# Side-chain replacements in a minibinder for Lysophospholipase L1

The target is Lysophospholipase L1 from Bacillaceae.

Target sequence: MKTMQRPKVISPGFFGSVIAADSRRTVFDFHNEVLIAKQAHIDFLFIGDSITEMWDTETYFGGKGNRIVNRGIGGDMTPYMLKRFDADCVQLKPKYAIMKIGINNLWTLDAPVKEERKEQTKLLAEVVSDIAEMVRKAKDGGIIPVVCSLLPTNIETNMQTVIRNELVLKINEQLKELVRNENIPFVNYHPHLTELDGKTLRQELADDGLHPHVLGYDIMAEVLREELERQNITI

Starting binder: MRVRKGDEIVVTFDGEEFIAIAIDDDPNFYEFVKDGKTYVVFINEKSGRMFIFDADEFSLVATNSADNSWRRRR

Computed backbone of the complex, before any changes:
């Protein structure tokens, strides 16, 4: 005989009136409750921004007995992903958390600033430190975090594309150091998606210079599978 | 507690104390100068963890340890 009761579920609530990270709060709270109530075993949880949200991970990785959960939110940034991390990742207890976040933090590079090096360092510090904190939270929860590189961009209307792509390279260098020090996997999508310059997103992989379409996701899926295979992880 | 641009904390970096100044109204970002080089300090307000970045090299150079810490000024 089982009593009908609802589980205790963590929710971060709403962060504000115009915060992109709030756009999926209600649907995630409902889905999180179901996962917890049914004691679902989750093999892979993908968490990140629009590139994660728009990735149909069930089509790419489903049908192999793994349970895959997607917690991407369009427009998300590392501070808000950190604030929701307990709710949308840690309490769900996935075996692996595939984390890809940070490109939206760089939005301030859409306009020139006088102190570009200090501003770039501030952006880098925010991304790297927030990801480091999420890594700590995942490991403390018994979850294996998998950190993904930021992708290159090729947004033709953006006057700061060169500076943004240079900062992306620097962030990815610091993420490599972080994962090496933490002894966790790193999925390095970036070099597989660039033009010959090693910096700019290949034009054929995205219609808007930012969000990959099927050709870009095909490359990302191959990169992810190969890196996880090197770690004896099958997705 | 709110942090305002210009607010100060004390940062110990490699055993030496510096006054770090809030970069903006965000409670997470401070800066200090050592030997003419600017360092950016990120503080995670909830955990109290500190990350120090070399602004010229774009690299993490310190996190919390016996010789690297921070505290509020009184």
């Amino acid at each position: 005989m089982k009593t009908m009761q609802r589980p205790k579920v963590i929710s971060p609530g709403f962060f504000g009136s115009v915060i992109a990270a709030d756009s999926r709060r209600t649907v995630f709270d409902f889905h999180n409750e179901v996962l917890i109530a049914k004691q679902a075993h989750i093999d892979f949880l993908f968490i990140g921004d629009s590139i994660t949200e728009m990735w149909d991970t069930e089509t790419y990785f489903g049908g192999k007995g793994n349970r895959i959960v997607n917690r991407g939110i369009g427009g998300d940034m590392t501070p808000y992903m950190l604030k929701r991390f307990d709710a949308d990742c840690v309490q769900l207890k996935p075996k692996y958390a595939i984390m890809k976040i940070g490109i939206n933090n760089l939005w301030t590079l859409d306009a020139p600033v006088k102190e570009e090096r200090k501003e770039q360092t501030k952006l880098l510090a925010e991304v790297v430190s927030d990801i480091a904190e999420m890594v700590r939270k995942a490991k403390d929860g018994g979850i294996i975090p998998v950190v993904c590189s930021l992708l290159p961009t090729n947004i033709e209307t953006n006057m700061q594309t060169v500076i943004r792509n240079e900062l992306v390279l620097k962030i990815n260098e610091q993420l490599k150091e972080l994962v090496r020090n933490e002894n966790i996997p790193f999925v390095n999508y970036h070099p597989h998606l660039t033009e010959l310059d090693g910096k700019t997103l290949r034009q054929e992989l995205a219609d808007d210079g930012l969000h990959p379409h099927v050709l870009g996701y095909d490359i990302m899926a191959e990169v992810l599978r190969e890196e996880l295979e090197r770690q004896n992880i099958t997705i | 507690m709110r942090v305002r641009k210009g607010d100060e904390i004390v940062v110990t970096f490699d055993g030496e104390e510096f006054i770090a100044i809030a970069i903006d109204d965000d409670p997470n970002f401070y800066e200090f100068v050592k030997d003419g080089k600017t360092y950016v300090v990120f503080i995670n307000e909830k955990s109290g963890r500190m990350f120090i970045f070399d602004a010229d090299e774009f690299s993490l150079v310190a996190t919390n340890s016996a010789d690297n810490s921070w505290r509020r000024r009184r």

No experiment stands behind these structures or binding outcomes; all are computed predictions.

## 1. F29D/S47R

Q: Does F29D/S47R hurt or help the starting design's binding?

A: It is predicted to hurt. Beforehand, the binder's Phe29, on strand 3, rests against target Lys122 and Glu126, while its loop residue Ser47 grazes target Glu133. The variant cannot be placed reliably on the target, so its contacts are unknown and neither replacement can be singled out. The start remains the current lead.

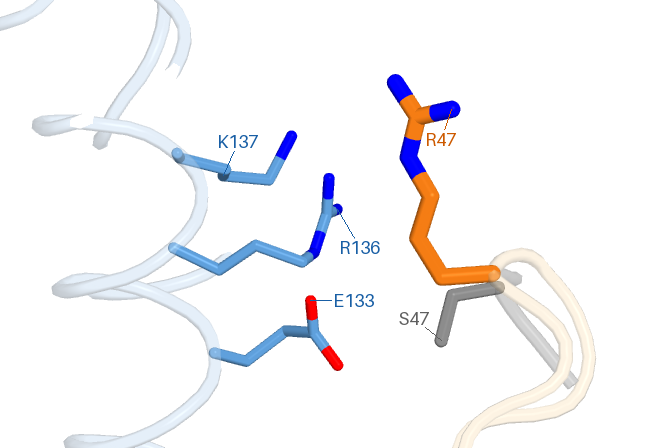
S47R is overlaid on the earlier pose near target Glu133, Arg136 and Lys137, with the old side chain gray, the new one orange and target residues blue. Each close-up shows one of several predicted models, with close polar atoms joined by dashes; the text goes by what most predictions agree on, which may be fewer bonds.

## 2. F29W/A55D

Q: Would the F29W/A55D variant bind less well than the current lead?

A: Yes, it is expected to bind less well, and its position is uncertain. Tryptophan adds bulk at binder position 29, while aspartate puts a charge where the binder's small loop residue Ala55 meets target Thr121. Either could be responsible.

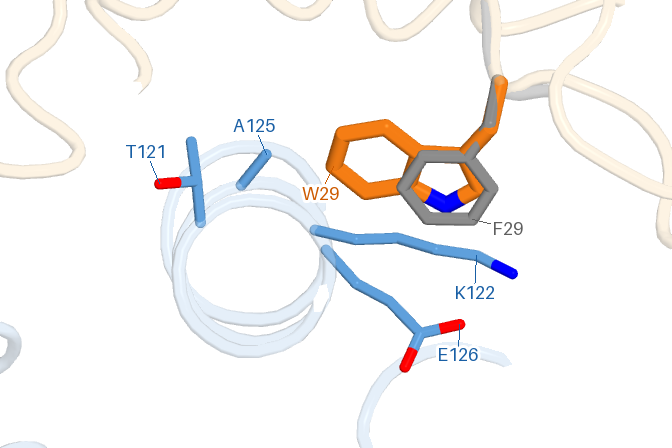
F29W is overlaid on the earlier pose beside target Thr121, Lys122, Ala125 and Glu126.

## 3. F42K

Q: How does F42K alter the interaction with the target?

A: The predicted interaction is greatly enhanced. On binder strand 4, Phe42 simply lies against target Ser129. Lysine keeps that contact, adds a hydrogen bond to the serine and forms a salt bridge with target Asp130. The binder's Asn44, Arg49 and Phe51 also gain contacts with target Glu133. A flexible, positive side chain probably suits this polar, acidic stretch of helix better than a nonpolar ring. This variant becomes the current lead.

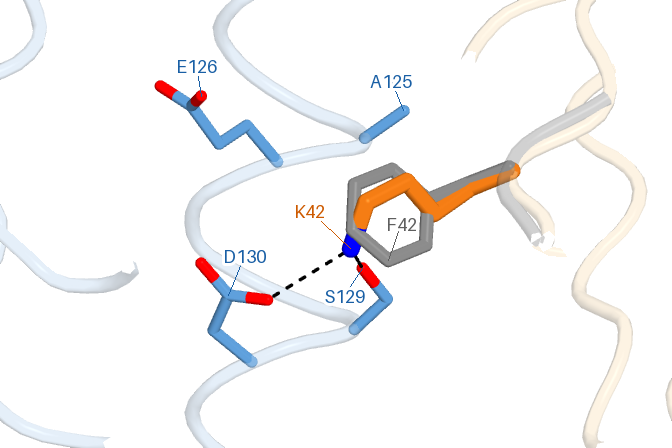
F42K is shown with target Ala125, Glu126, Ser129 and Asp130.

## 4. F29Y

Q: Does F29Y help or hurt binding?

A: It hurts predicted binding. Tyrosine lies against target Lys122 and Glu126 just as phenylalanine does, so the contacts do not explain why the added hydroxyl is unfavorable. The binder keeps Phe29.

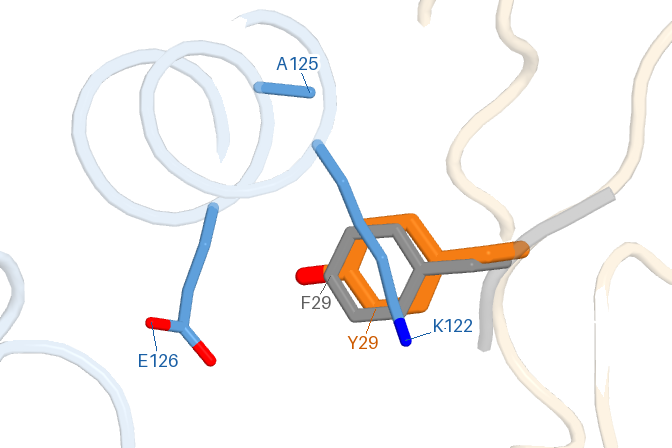
F29Y appears beside target Lys122, Ala125 and Glu126.

## 5. F29E/K42H

Q: Would F29E/K42H bind less well than the current lead?

A: Yes, far less well by prediction, and no dependable bound arrangement emerges. Glutamate at binder position 29 might repel target Glu126. Histidine, shorter than lysine and mostly neutral, is unlikely to preserve the salt bridge to target Asp130. Their effects cannot be separated here.

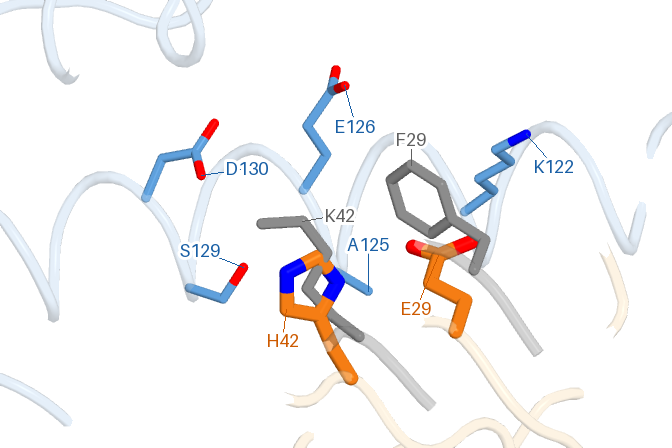
F29E/K42H is shown with target Lys122, Ala125, Glu126, Ser129 and Asp130.

## 6. P27E/F58M

Q: What does P27E/F58M do to the interaction?

A: It enhances the modelled interaction. The binder's loop residue Pro27 has no lasting target contact, whereas glutamate forms a salt bridge with target Lys122, which loses its pairing with binder Asp24.

On binder strand 6, methionine retains Phe58's contacts with target Arg117, Gln120 and Lys170. It gives up those with target Thr121, Leu124 and Leu167, along with a backbone hydrogen bond to target Gln174. The new charge pair or methionine's flexibility may account for the gain, but neither replacement is tested alone. Both join F42K in the current lead.

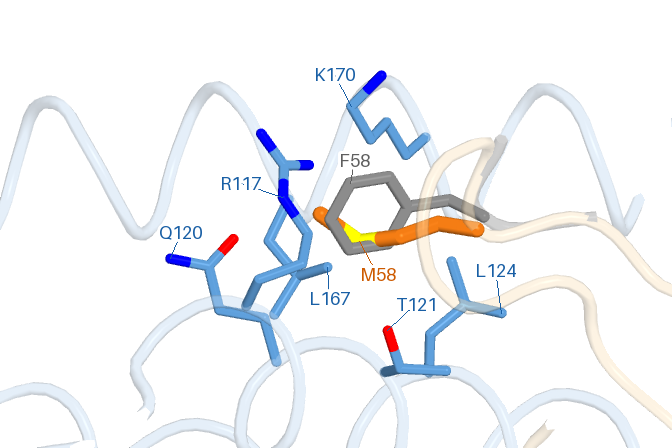
F58M is shown among target Arg117, Gln120, Thr121, Leu124, Leu167 and Lys170.

## 7. A55L/M58N

Q: Is binding helped or hurt by A55L/M58N?

A: Predicted binding is badly hurt. Leucine in the binder's loop reaches target Arg117, Lys118 and Thr121, but alanine's backbone hydrogen bond to that threonine disappears. Binder Asn58 hydrogen-bonds to the threonine and touches target Leu124 and Lys170, abandoning target Arg117 and Gln120. Crowding in the loop, or a polar amide beside a nonpolar leucine, may outweigh the new contacts.

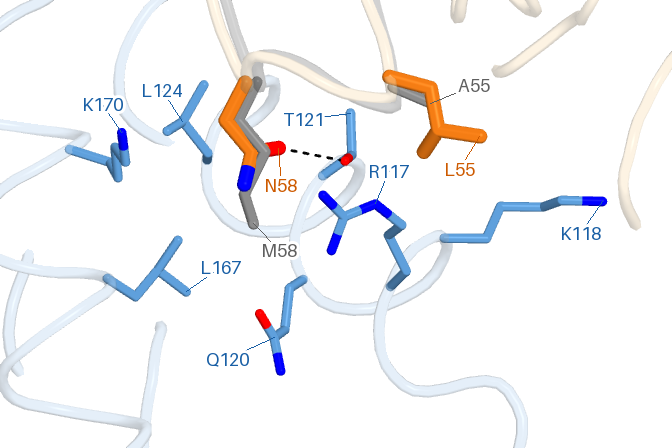
A55L/M58N appears with target Arg117, Lys118, Gln120, Thr121, Leu124 and Lys170.

## 8. I23D

Q: Would the I23D variant bind less well than the current lead?

A: No, it should bind about as well, according to the prediction. The binder's loop residue Ile23 leans on target Lys118 and Lys122, and aspartate forms salt bridges with both. Binder Met58 also picks up target Leu124. However, the new charge sits near target Glu119, and repulsion there, together with lost nonpolar contact, may cancel the benefit. Ile23 stays in the binder.

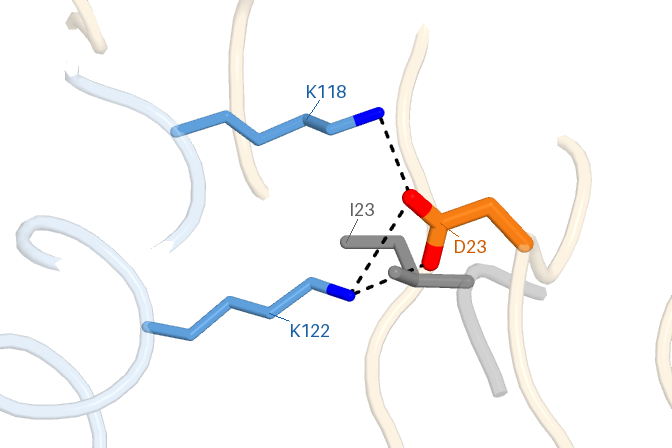
I23D is shown beside target Lys118 and Lys122.

## 9. F29R/F53L

Q: How does F29R/F53L change the interaction?

A: The computed interaction is greatly diminished, with no trustworthy placement of the binder. In the current lead, Phe53 on strand 5 covers a nonpolar patch formed by target Leu124, Ala125 and Val128. Leucine may cover it less fully, while arginine at binder position 29 may repel target Lys122. Either or both could contribute.

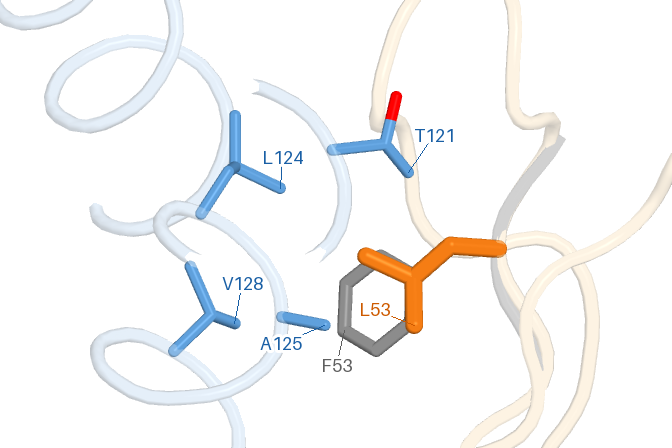
F53L is overlaid on the earlier pose near target Thr121, Leu124, Ala125 and Val128.

## 10. E31Y/S59H

Q: Does E31Y/S59H hurt or help binding?

A: It is expected to hurt. On binder strand 3, tyrosine still touches target Lys118 but cannot reproduce Glu31's salt bridge. On strand 6, histidine sits against target Gln174, which serine only brushes. Binder Phe29 gains contact with target Ala125, while binder Asn44 and Ser47 lose interactions with target Glu133. The lost polar interactions plausibly matter more than the added surface contact.

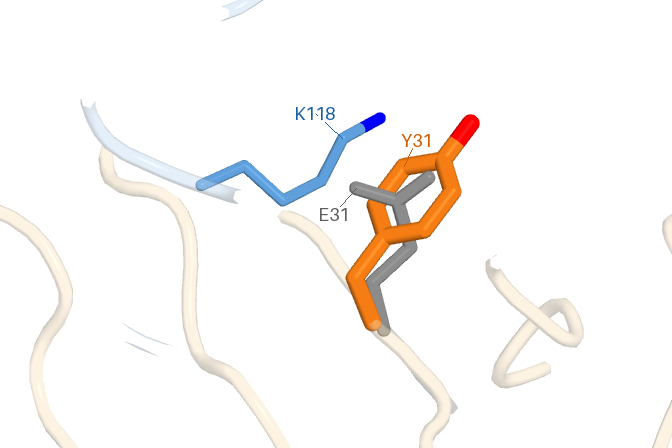
E31Y is shown next to target Lys118.

## 11. N44K

Q: Would N44K leave the binder holding the target less well?

A: No, predicted binding is about the same. Asn44, on binder strand 4, hydrogen-bonds to target Glu133. Lysine still touches that residue but bonds instead with target Ser129 and Asp130. Meanwhile, binder Lys42 loses its own salt bridge to that aspartate, so one lysine seems merely to take over from the other. The replacement is not kept.

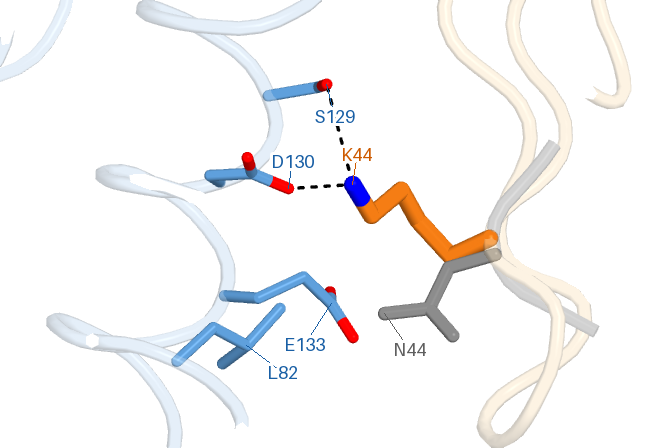
N44K appears with target Leu82, Ser129, Asp130 and Glu133.

## 12. E27Q

Q: How does E27Q affect the interaction?

A: It leaves the modelled interaction essentially unaltered. The binder loop's salt bridge from position 27 to target Lys122 becomes a hydrogen bond. Binder Asp24 pairs with that lysine again, which may compensate, although it also approaches the negative charge of target Glu119. The current lead retains Glu27.

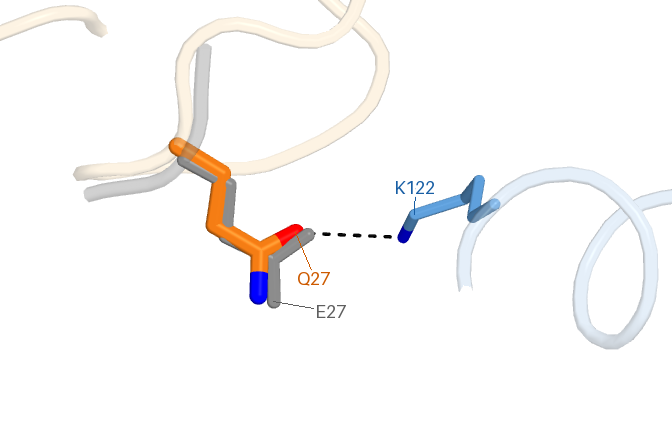
E27Q is shown beside target Lys122.

## 13. D56E/M58L

Q: Does D56E/M58L help binding or hurt it?

A: Neither, by prediction. The binder's loop residue Asp56 hardly meets target Arg117, whereas glutamate makes a backbone hydrogen bond to it. Leucine keeps methionine's partners and adds target Thr121, but binder Ala55 loses its backbone hydrogen bond to that threonine. Gains and losses appear to balance, and the current lead stands.

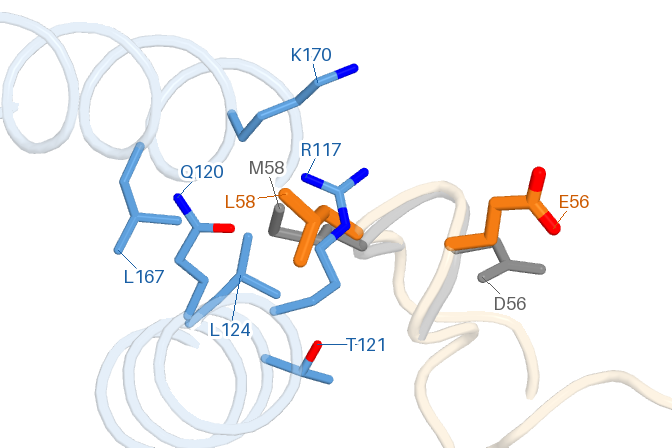
D56E/M58L is shown among target Arg117, Gln120, Thr121, Leu124, Leu167 and Lys170.

## 14. K42R

Q: Would the K42R variant bind less well than the current lead?

A: No, it is expected to bind about as well. Arginine on binder strand 4 preserves the salt bridge with target Asp130, hydrogen-bonds to target Ser129 and reaches target Glu126. This suggests that length and positive charge matter more here than the exact end group. The binder keeps Lys42.

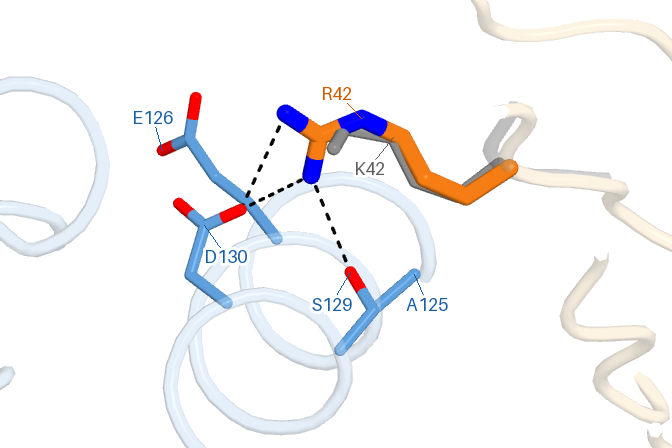
K42R appears with target Ala125, Glu126, Ser129 and Asp130.

## 15. R49V/F53Y

Q: How does R49V/F53Y alter the interaction?

A: The predicted interaction is sharply diminished. Both positions lie on binder strand 5. Arg49 forms a salt bridge with target Glu133, despite the nearby target Arg136, while valine makes no sustained contact. Tyrosine stays on target Leu124 and Ala125 but exchanges target Val128 for Thr121. Binder Lys42 also loses its bridge to target Asp130. Lost charge pairing, a hydroxyl on a nonpolar patch, or both could explain the drop.

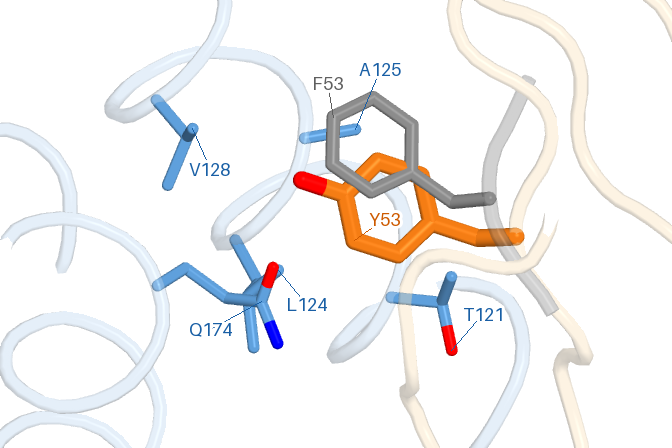
F53Y is shown with target Thr121, Leu124, Ala125, Val128 and Gln174.

## The overall best design

The top-ranked variant carries P27E/F42K/F58M. It is predicted to bind far better than the start, with a confidently modelled interface.

Final sequence: MRVRKGDEIVVTFDGEEFIAIAIDDDENFYEFVKDGKTYVVKINEKSGRMFIFDADEMSLVATNSADNSWRRRR

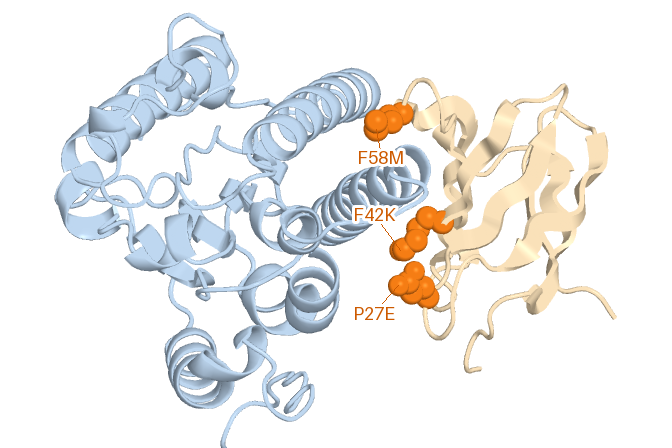
The whole complex shows the target in pale blue and the binder in pale orange, with the P27E/F42K/F58M side chains as orange spheres.

## What this target wants from a binder

The predictions favor matching the charges along the target's helical surface. The clearest preference is lysine or arginine at binder position 42, facing target Ser129 and Asp130. In the best design, binder Arg49 pairs with target Glu133, while binder Glu31 and Glu27 meet target Lys118 and Lys122. Glutamine serves about as well at position 27.

The favored binder also keeps phenylalanine at positions 29, 51 and 53, the last over target Leu124, Ala125 and Val128. It has a small alanine at 55 and a nonpolar methionine at 58, where leucine also appears acceptable.

The predictions argue directly against tyrosine at binder position 29 and phenylalanine at 42. Paired replacements suggest, less firmly, avoiding a charge at 29, bulk or charge at 55, a short polar residue at 58, changes to the ring at 53, and loss of the salt bridges at 31 and 49.